Mutating a minibinder against RsbW

The target was the serine/threonine-protein kinase RsbW from Rhodococcus sp. OK302.

Target sequence: MLYRSTIEIPTHPAPFTTTALRELIAKLTRDCGVDADTTADLMLAINEAAIFLLSHAARDNVLKCQCALQTGVLRVMLATRMGSQIPPDPYSFELYLVRQLVDRMDLELHSESSASSPTAILVLEKVISRNAL

Starting binder sequence: MKRYSLKIVLRSGGRIYSYEFSFSSLEDLIFVLDFFIALARMNDIEDLEIVIRRYPKIFRYRFRR

Co-folded model of the target and the binder:
């Protein structure tokens, strides 16, 4: 099954943003027949990934989310412009939990110039087993 | 039936605080978990342990200053 979705969500207020992302994941997993335990793991993972990024996000910005499901692999990319020059800690609790819940997690920082804050990009991948029931 | 449990142990000012919760919904787990993580970040804690159980999976996290 091929599936692709892209959304941009305001970074504030954070509970609105995390709720929207959890609802997106819940709908996607329901539509694709993903089992309840995997769905719960993905919803928890997207919540913590978003909290991590939002804690570093620039004021009055958006969080970009791209979801794609292809050949049994769900790939989620979350991106936002950072609000400070301080590098995020990749060993925070949030990213620890994400790593436990997904098959691959990558954090990238992309700067276009030394004068602008970088964009943080967090990529999650999970192998999806279709629920036969 | 309660599908989730959360145990939090933290040390602050030399004292140990322990909290245990059970939830039937993921949303309630997330709310309480995120509250304690924010609380730990706002305070100068010396030690933090978090255990999340969703049978049969258990997730354990430990931070020590």
């Amino acid at each position: 099954m091929l599936y692709r979705s892209t959304i941009e969500i305001p970074t504030h207020p954070a509970p609105f943003t995390t709720t929207a992302l959890r609802e997106l994941i819940a709908k996607l997993t329901r539509d694709c027949g993903v089992d309840a335990d995997t769905t719960a793991d993905l919803m928890l993972a997207i919540n913590e990934a978003a909290i991590f990024l939002l804690s570093h996000a620039a004021r009055d910005n958006v969080l970009k989310c791209q979801c794609a499901l292809q050949t049994g692999v769900l790939r989620v990319m979350l991106a936002t412009r950072m609000g400070s020059q301080i590098p995020p800690d990749p060993y925070s609790f949030e990213l620890y939990l994400v790593r436990q819940l997904v098959d691959r997690m990558d954090l990238e920082l992309h700067s276009e110039s030394s004068a602008s804050s970088p964009t943080a990009i967090l990529v999650l991948e999970k192998v999806i087993s279709r629920n036969a029931l | 039936m309660k599908r989730y449990s959360l145990k939090i142990v933290l040390r602050s000012g030399g004292r140990i605080y322990s909290y245990e919760f059970s939830f039937s919904s993921l949303e309630d787990l997330i709310f309480v978990l995120d509250f304690f993580i924010a609380l730990a970040r706002m305070n100068d804690i010396e030690d933090l342990e978090i255990v999340i159980r969703r049978y049969p999976k258990i997730f354990r996290y430990r931070f020590r200053r």

Every structure and outcome described here was computed, and none rests on a binding measurement.

1. The first mutant of the starting binder was Ile37Lys/Lys57Asn/Arg60Trp. Ile37 had rested against target Phe93, Lys57 had formed a salt bridge with target Asp41, and Arg60 had made a backbone hydrogen bond to target Tyr96. The combination was predicted to diminish binding, and no reliable pose emerged. Placing a charge beside an aromatic ring while removing one that paired with an acid may have been costly. The starting design remained the current lead.

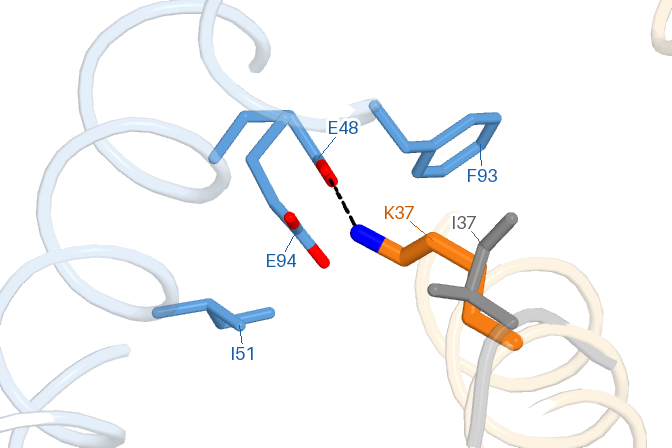
Ile37Lys near target Glu48, Ile51, Phe93 and Glu94, with the old side chain in gray, the new one in orange and target residues in blue. The close-ups each come from a single predicted structure, whose polar contacts are dashed; the discussion ignores those that don't recur across predictions.

2. Glu27Asp/Leu33Phe/Ile50Val/Phe59Leu altered the binder's salt bridge to target Arg22 (Glu27), its packing on target Phe93 (Leu33 and Ile50), and its contact with target Leu97, Gln100 and Leu101 (Phe59). These mutations were predicted to diminish binding sharply and were dropped. The complex could not be placed with confidence. Each mutation kept its chemical class, so changes in reach and shape were plausible causes.

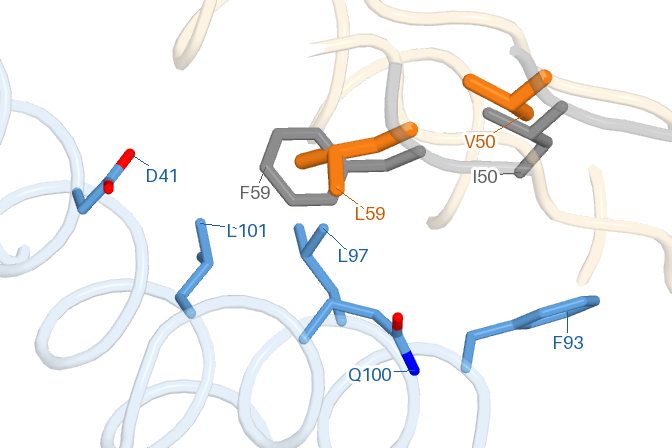
Phe59Leu and Ile50Val with target Asp41, Phe93, Leu97, Gln100 and Leu101.

3. In Val9Thr/Ile37Met/Arg41Lys, Val9 had no persistent target contact, Ile37 had touched target Phe93, and Arg41 had paired with target Glu94. This mutant was predicted to boost binding greatly and became the current lead. Met37 and Lys41 kept the same partners, and Thr9 stayed off the interface, so the contacts did not explain the gain. Flexible methionine may have fitted the ring better, but no mutation was tested alone.

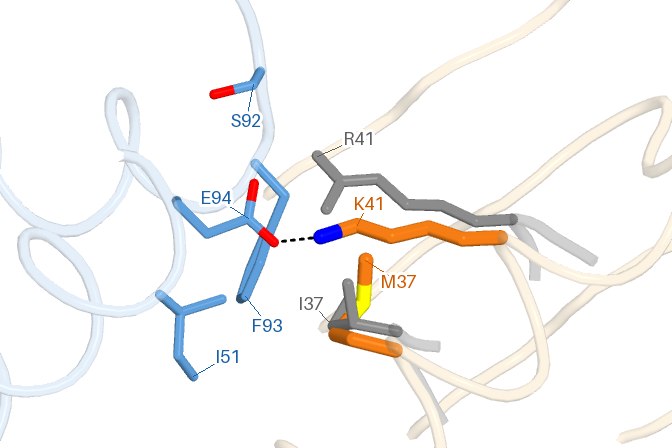
Arg41Lys and Ile37Met beside target Ile51, Ser92, Phe93 and Glu94.

4. Next came Arg3Leu/Leu26Phe/Asp34Glu/Phe59Trp. In the current lead, Arg3 paired with target Asp37, and Leu26 lay against target Ala40 and Met43. Asp34 hydrogen-bonded to target Asn47 and touched target Ile51, close to the like-charged Glu48, while Phe59 covered target Leu97, Gln100 and Leu101. The mutant was predicted to diminish binding severely and was set aside. It gave no dependable pose, perhaps because it removed a salt bridge while enlarging three interface side chains.

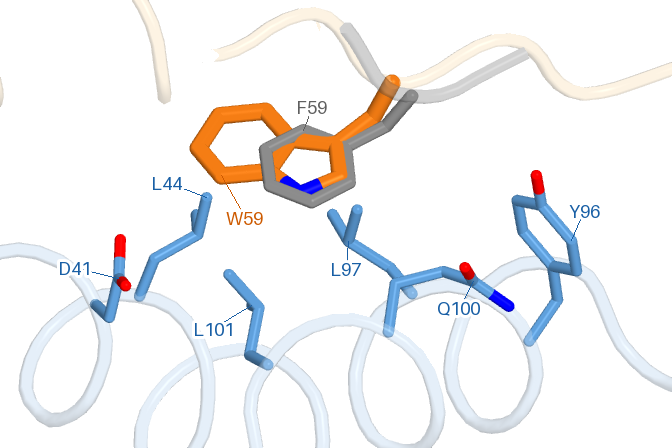
Phe59Trp among target Asp41, Leu44, Tyr96, Leu97, Gln100 and Leu101.

5. Leu26Phe/Arg60Glu/Tyr61Lys changed the binder's contact with target Ala40 and Met43, the residue whose backbone bonded to target Tyr96, and the ring that packed against target Ser92, Phe93 and Tyr96. Together they were predicted to diminish binding greatly, and the current lead stood. Phe26 additionally reached target Leu44, but Glu60 and Lys61 held no steady contacts. The binder shifted, making some new contacts while Leu33 left target Phe93 and Ile52 left target Leu97. Losing the ring at 61 may have helped unseat that strand.

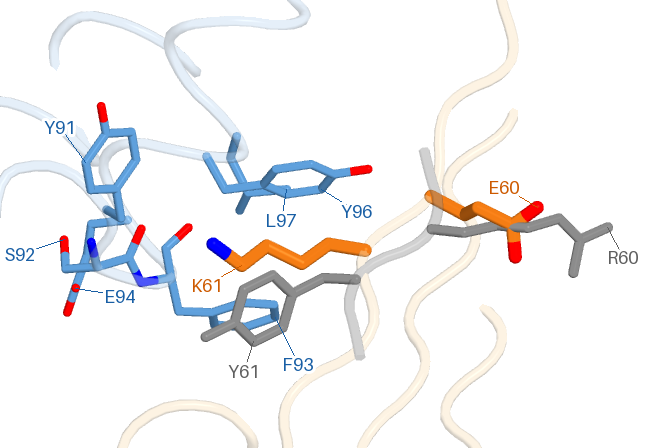
Tyr61Lys and Arg60Glu alongside target Tyr91, Ser92, Phe93, Glu94, Tyr96 and Leu97.

6. Leu26Ser/Glu27Leu/Asp34Phe/Ile50Val replaced the binder residues facing target Ala40 and Met43, Arg22, Asn47 and Ile51, and Phe93, respectively. It was predicted to diminish binding markedly and was not kept. No trustworthy pose was found. Serine offers little nonpolar surface, and neither leucine nor phenylalanine can supply a salt bridge or side-chain hydrogen bond, so the first helix probably lost several holds at once.

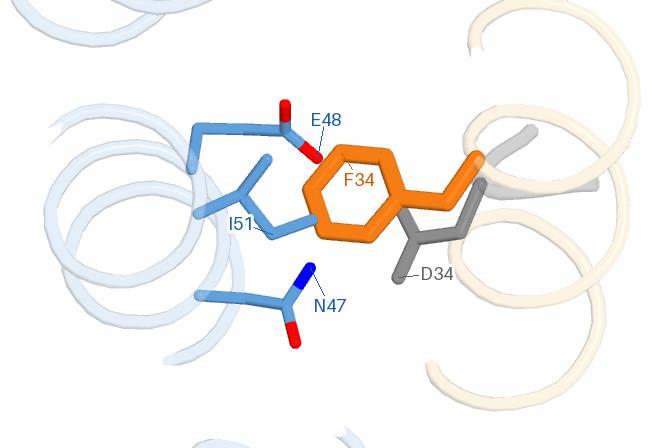
Asp34Phe with target Asn47, Glu48 and Ile51, the mutant superimposed on the earlier design's pose.

7. The mutant Leu26Glu/Ile30Leu/Met37Arg/Tyr61Phe also concentrated on the first helix. Leu26 had touched target Ala40 and Met43, Ile30 target Arg22, Leu44 and Asn47, and Met37 target Phe93; on the last strand, Tyr61 had met target Ser92, Phe93 and Tyr96. The set was predicted to diminish binding strongly and was discarded. Phe61 kept its neighbors, but Glu26 traded target Met43 for Leu44, and Leu30 lost target Arg22. Arg37 left the ring to touch target Ile51 and pair with target Glu48 and Glu94, while binder Lys41 lost its salt bridge and binder Asp34 its hydrogen bond. The new ion pairs apparently did not offset these losses and a charge on a nonpolar patch.

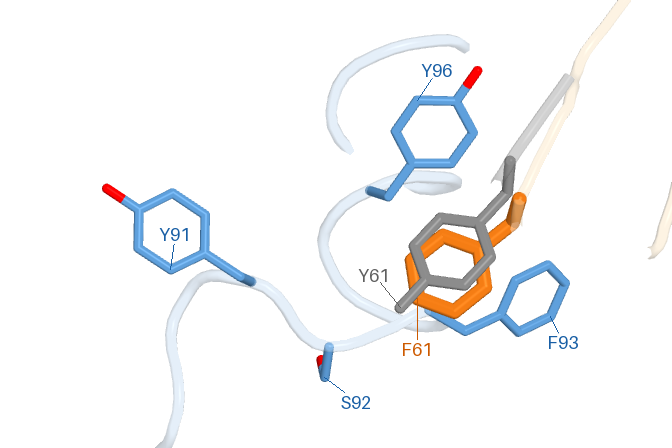
Tyr61Phe against target Tyr91, Ser92, Phe93 and Tyr96.

8. Ser12Tyr/Leu26Val/Ile52Val/Tyr61Trp involved one residue without steady contacts, Ser12, and three that packed: Leu26 on target Ala40 and Met43, Ile52 on target Leu97, and Tyr61 on target Ser92, Phe93 and Tyr96. Binding was predicted to stay about the same, so the current lead was retained. Tyr12 remained off the interface, Val26 kept both partners, and Val52 only grazed target Phe93. Trp61 preserved its packing and added a hydrogen bond to the backbone of target Tyr91, and binder Glu27 reached target Met43. Small gains and losses may have cancelled.

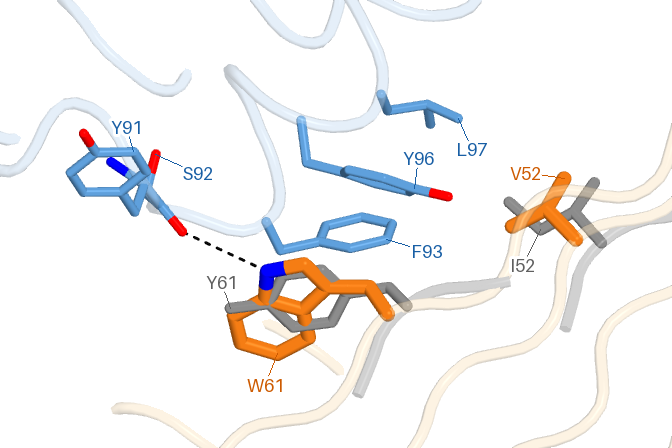
Tyr61Trp and Ile52Val near target Tyr91, Ser92, Phe93, Tyr96 and Leu97.

9. In Met37Tyr/Arg54His/Tyr61Trp, Met37 had touched target Phe93, Arg54 had formed salt bridges with target Asp37 and Asp41, and Tyr61 had lain on target Ser92, Phe93 and Tyr96. These changes were predicted to diminish binding substantially and were not carried forward. Tyr37 touched target Phe93 and Glu94, and Trp61 kept the old packing, but His54 made only a hydrogen bond to target Asp41. Since mutant 8 had accommodated Trp61, the lost salt bridges or the bulk at binder position 37 seemed likelier causes.

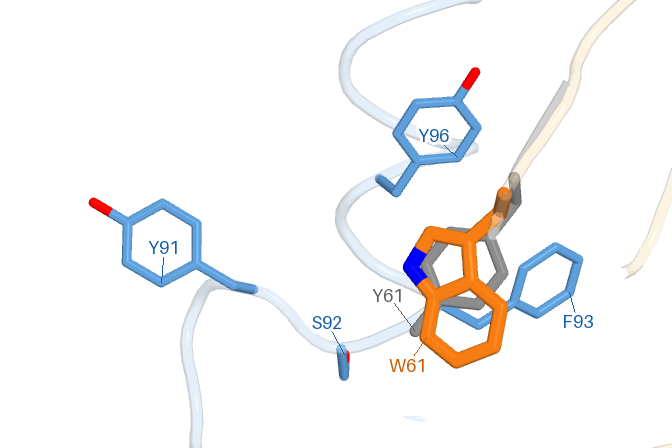
Tyr61Trp with target Tyr91, Ser92, Phe93 and Tyr96.

10. Leu26Val/Leu33Gly/Ile50Val/Tyr61His shrank Leu26, which faced target Ala40 and Met43, and three binder residues that touched target Phe93. The mutant was predicted to diminish binding heavily, leaving the current lead in place. Its pose was uncertain. It probably stripped too much nonpolar surface from around target Phe93, and glycine may also have destabilized the helix.

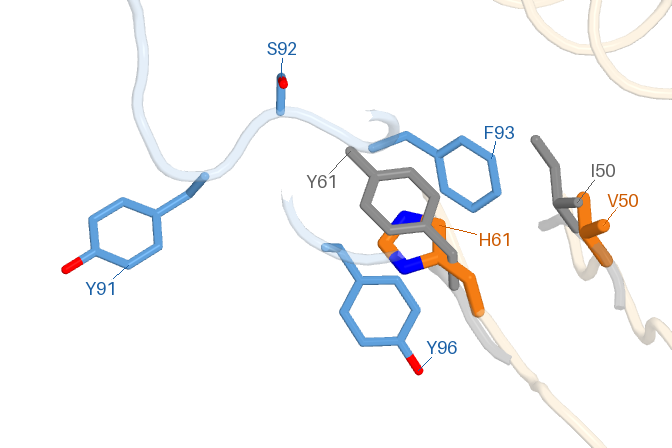
Tyr61His and Ile50Val beside target Tyr91, Ser92, Phe93 and Tyr96.

11. Asp34Asn was made alone, at the binder residue that hydrogen-bonded to target Asn47, touched Ile51 and sat near Glu48. It was predicted to diminish binding and was not adopted. Asn34 kept the hydrogen bond and removed the like-charge pairing, but no longer packed on target Ile51. That lost contact may have outweighed any electrostatic relief.

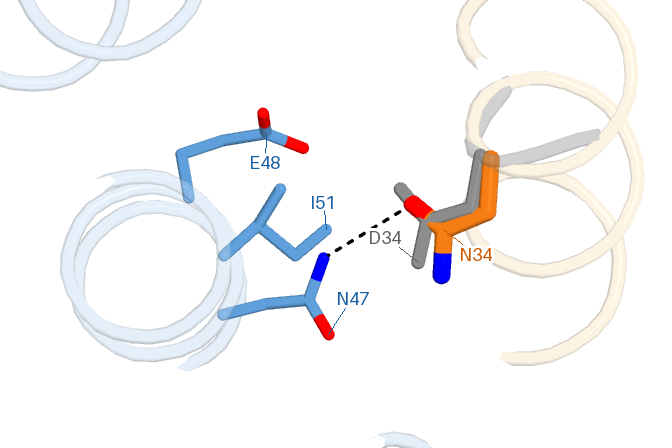
Asp34Asn facing target Asn47, Glu48 and Ile51.

12. Leu26Phe, on its own, enlarged the side chain lying on target Ala40 and Met43. This single mutation was predicted to diminish binding sharply and was dropped. Phe26 kept both contacts and added target Leu44, while binder Tyr61 lost target Ser92. The ring was probably too bulky to let the binder seat well, which may also have contributed in mutants 4 and 5.

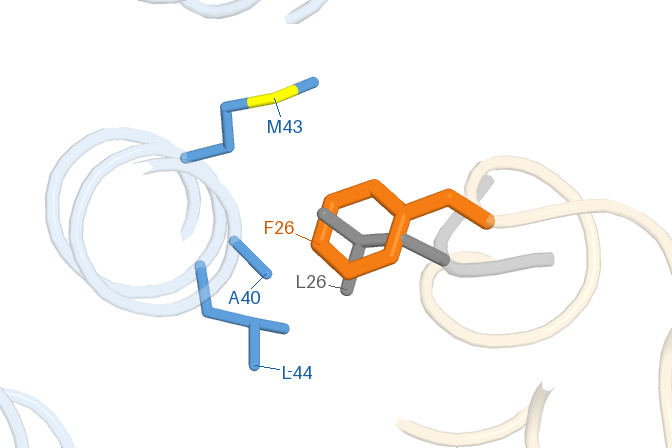
Leu26Phe against target Ala40, Met43 and Leu44.

13. Leu26Ile changed the branching of the same side chain over target Ala40 and Met43. It was predicted to boost binding and became the current lead. Ile26 kept both partners; binder Tyr4 now touched target Ala40 and binder Glu27 touched target Met43, although Tyr61 lost target Ser92. Isoleucine's shape may have let neighboring residues settle closer to this target helix.

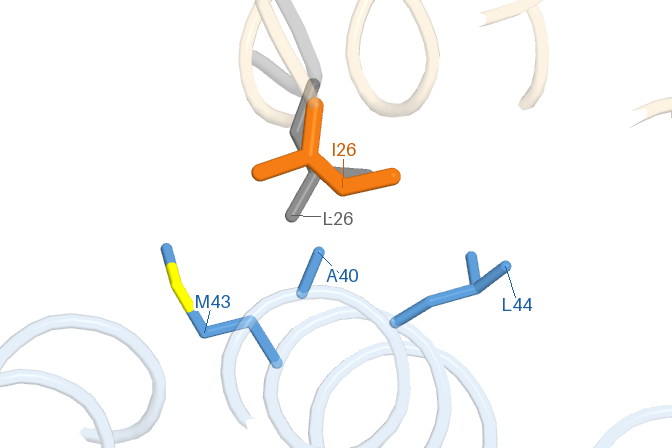
Leu26Ile against target Ala40, Met43 and Leu44.

14. Leu29Val/Met37Ala/Lys41Leu/Arg54Glu followed. Leu29 had just brushed target Leu44, Met37 had packed on target Phe93, Lys41 had paired with target Glu94, and Arg54 with target Asp37 and Asp41. The four mutations were predicted to diminish binding greatly and were rejected. No convincing pose resulted. Removing both positive charges, and putting an acid opposite two aspartates, probably turned attraction into repulsion.

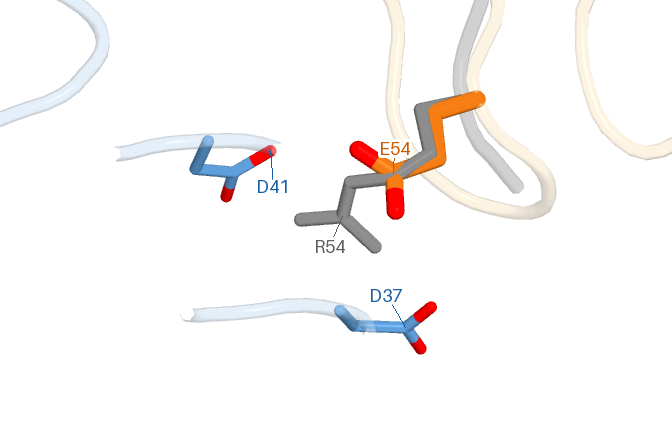
Arg54Glu with target Asp37 and Asp41, the mutant overlaid on the earlier design's pose.

15. In Ala40Val/Ile50Val/Ile52Val/Lys57Arg, binder Ala40 had no steady contact, Ile50 had touched target Phe93, and Ile52 target Leu97. Lys57 had paired with target Asp41, near the like-charged target Lys126. This combination was predicted to boost binding and took over as the current lead. Val40 stayed off the interface, Val50 kept target Phe93, and Val52 lightly touched target Leu44 and Phe93. Arg57, still near target Lys126, kept the salt bridge and added a hydrogen bond to the backbone of target Gln100, and binder Tyr61 regained target Ser92. Arginine's extra hydrogen-bond donors offered a plausible, though untested, explanation. Ile50Val was evidently tolerable here, despite appearing in mutants 2, 6 and 10.

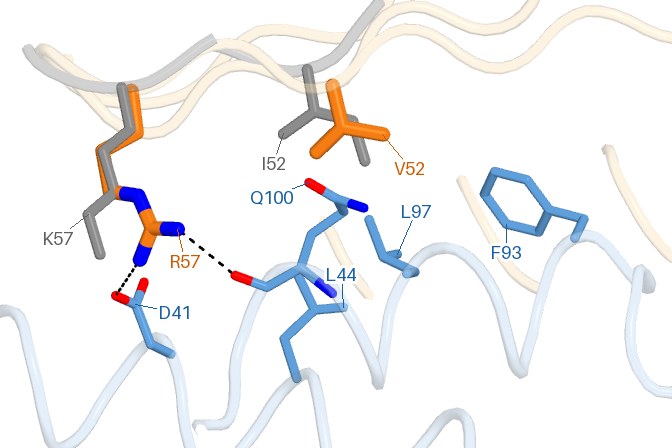
Lys57Arg and Ile52Val among target Asp41, Leu44, Phe93, Leu97 and Gln100.

16. Asp34Asn was made in this new background, where Asp34 still met target Asn47 and Ile51 near Glu48. It was predicted to leave binding essentially unchanged, and the current lead kept its aspartate. Asn34 retained both the hydrogen bond and the Ile51 contact, which may explain the difference from mutant 11. In neither background did removing the charge help.

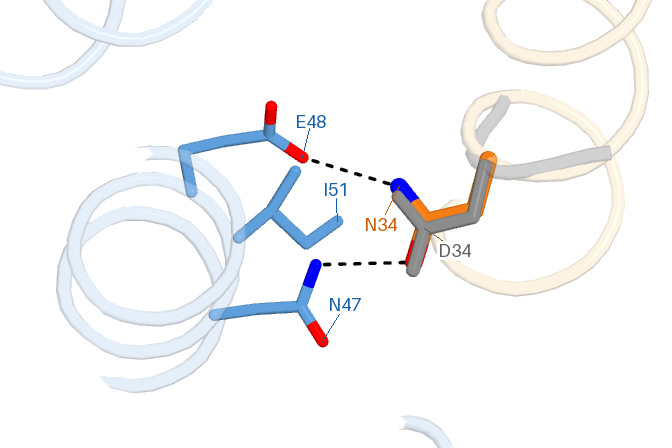
Asp34Asn beside target Asn47, Glu48 and Ile51.

17. Arg3Pro/Arg54Tyr/Arg57Asn replaced three binder arginines that paired with target Asp37, Asp41 or both, Arg57 also bonding to the backbone of target Gln100. The mutant was predicted to diminish binding severely and was not kept. Pro3 had no lasting contact, and binder Tyr4 left target Ala40. Tyr54 and Asn57 each hydrogen-bonded to target Asp41, and Tyr54 touched target Leu44. Neutral hydrogen bonds seemed a poor substitute for salt bridges, though proline may also have disturbed the first strand.

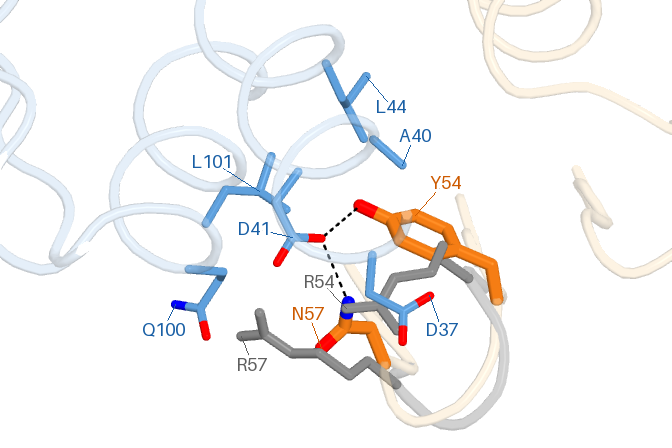
Arg54Tyr and Arg57Asn near target Asp37, Ala40, Asp41, Leu44, Gln100 and Leu101.

The best design was mutant 15, carrying Val9Thr/Leu26Ile/Ile37Met/Ala40Val/Arg41Lys/Ile50Val/Ile52Val/Lys57Arg. These mutations were predicted to boost binding greatly over the start, with a confidently modelled interface.

Final binder sequence: MKRYSLKITLRSGGRIYSYEFSFSSIEDLIFVLDFFMALVKMNDIEDLEVVVRRYPRIFRYRFRR

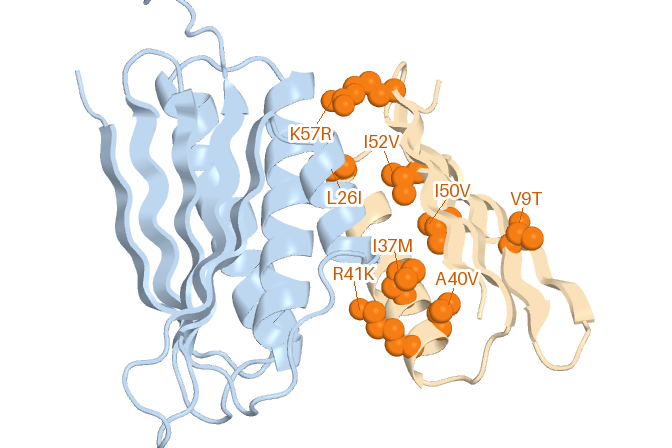
The whole final complex, with the target in pale blue, the binder in pale orange and side chains that differ from the start as orange spheres.

The predictions favored a binder that surrounded target Phe93 with nonpolar side chains, here Leu33, Met37, Val50 and Tyr61. An aromatic ring suited binder position 61, where tryptophan also seemed tolerated. Binder Phe59 covered target Leu97, Gln100 and Leu101, and the backbone of binder Arg60 bonded to target Tyr96. Over target Ala40 and Met43, binder position 26 did best with a compact, branched aliphatic residue, isoleucine, while binder Ile30 packed on target Arg22, Leu44 and Asn47.

Around this packing, the predictions favored complementary charges: binder arginines at 3, 54 and 57 for target Asp37 and Asp41, binder Lys41 for target Glu94, and binder Glu27 for target Arg22. Binder position 34 suited a small polar residue that bonded to target Asn47 while touching Ile51. The clearest thing to avoid was phenylalanine at binder position 26. On the weaker evidence of combined mutations, the predictions also disfavored charged or tiny side chains around target Phe93, and neutral or acidic replacements for the arginines facing the target's two aspartates.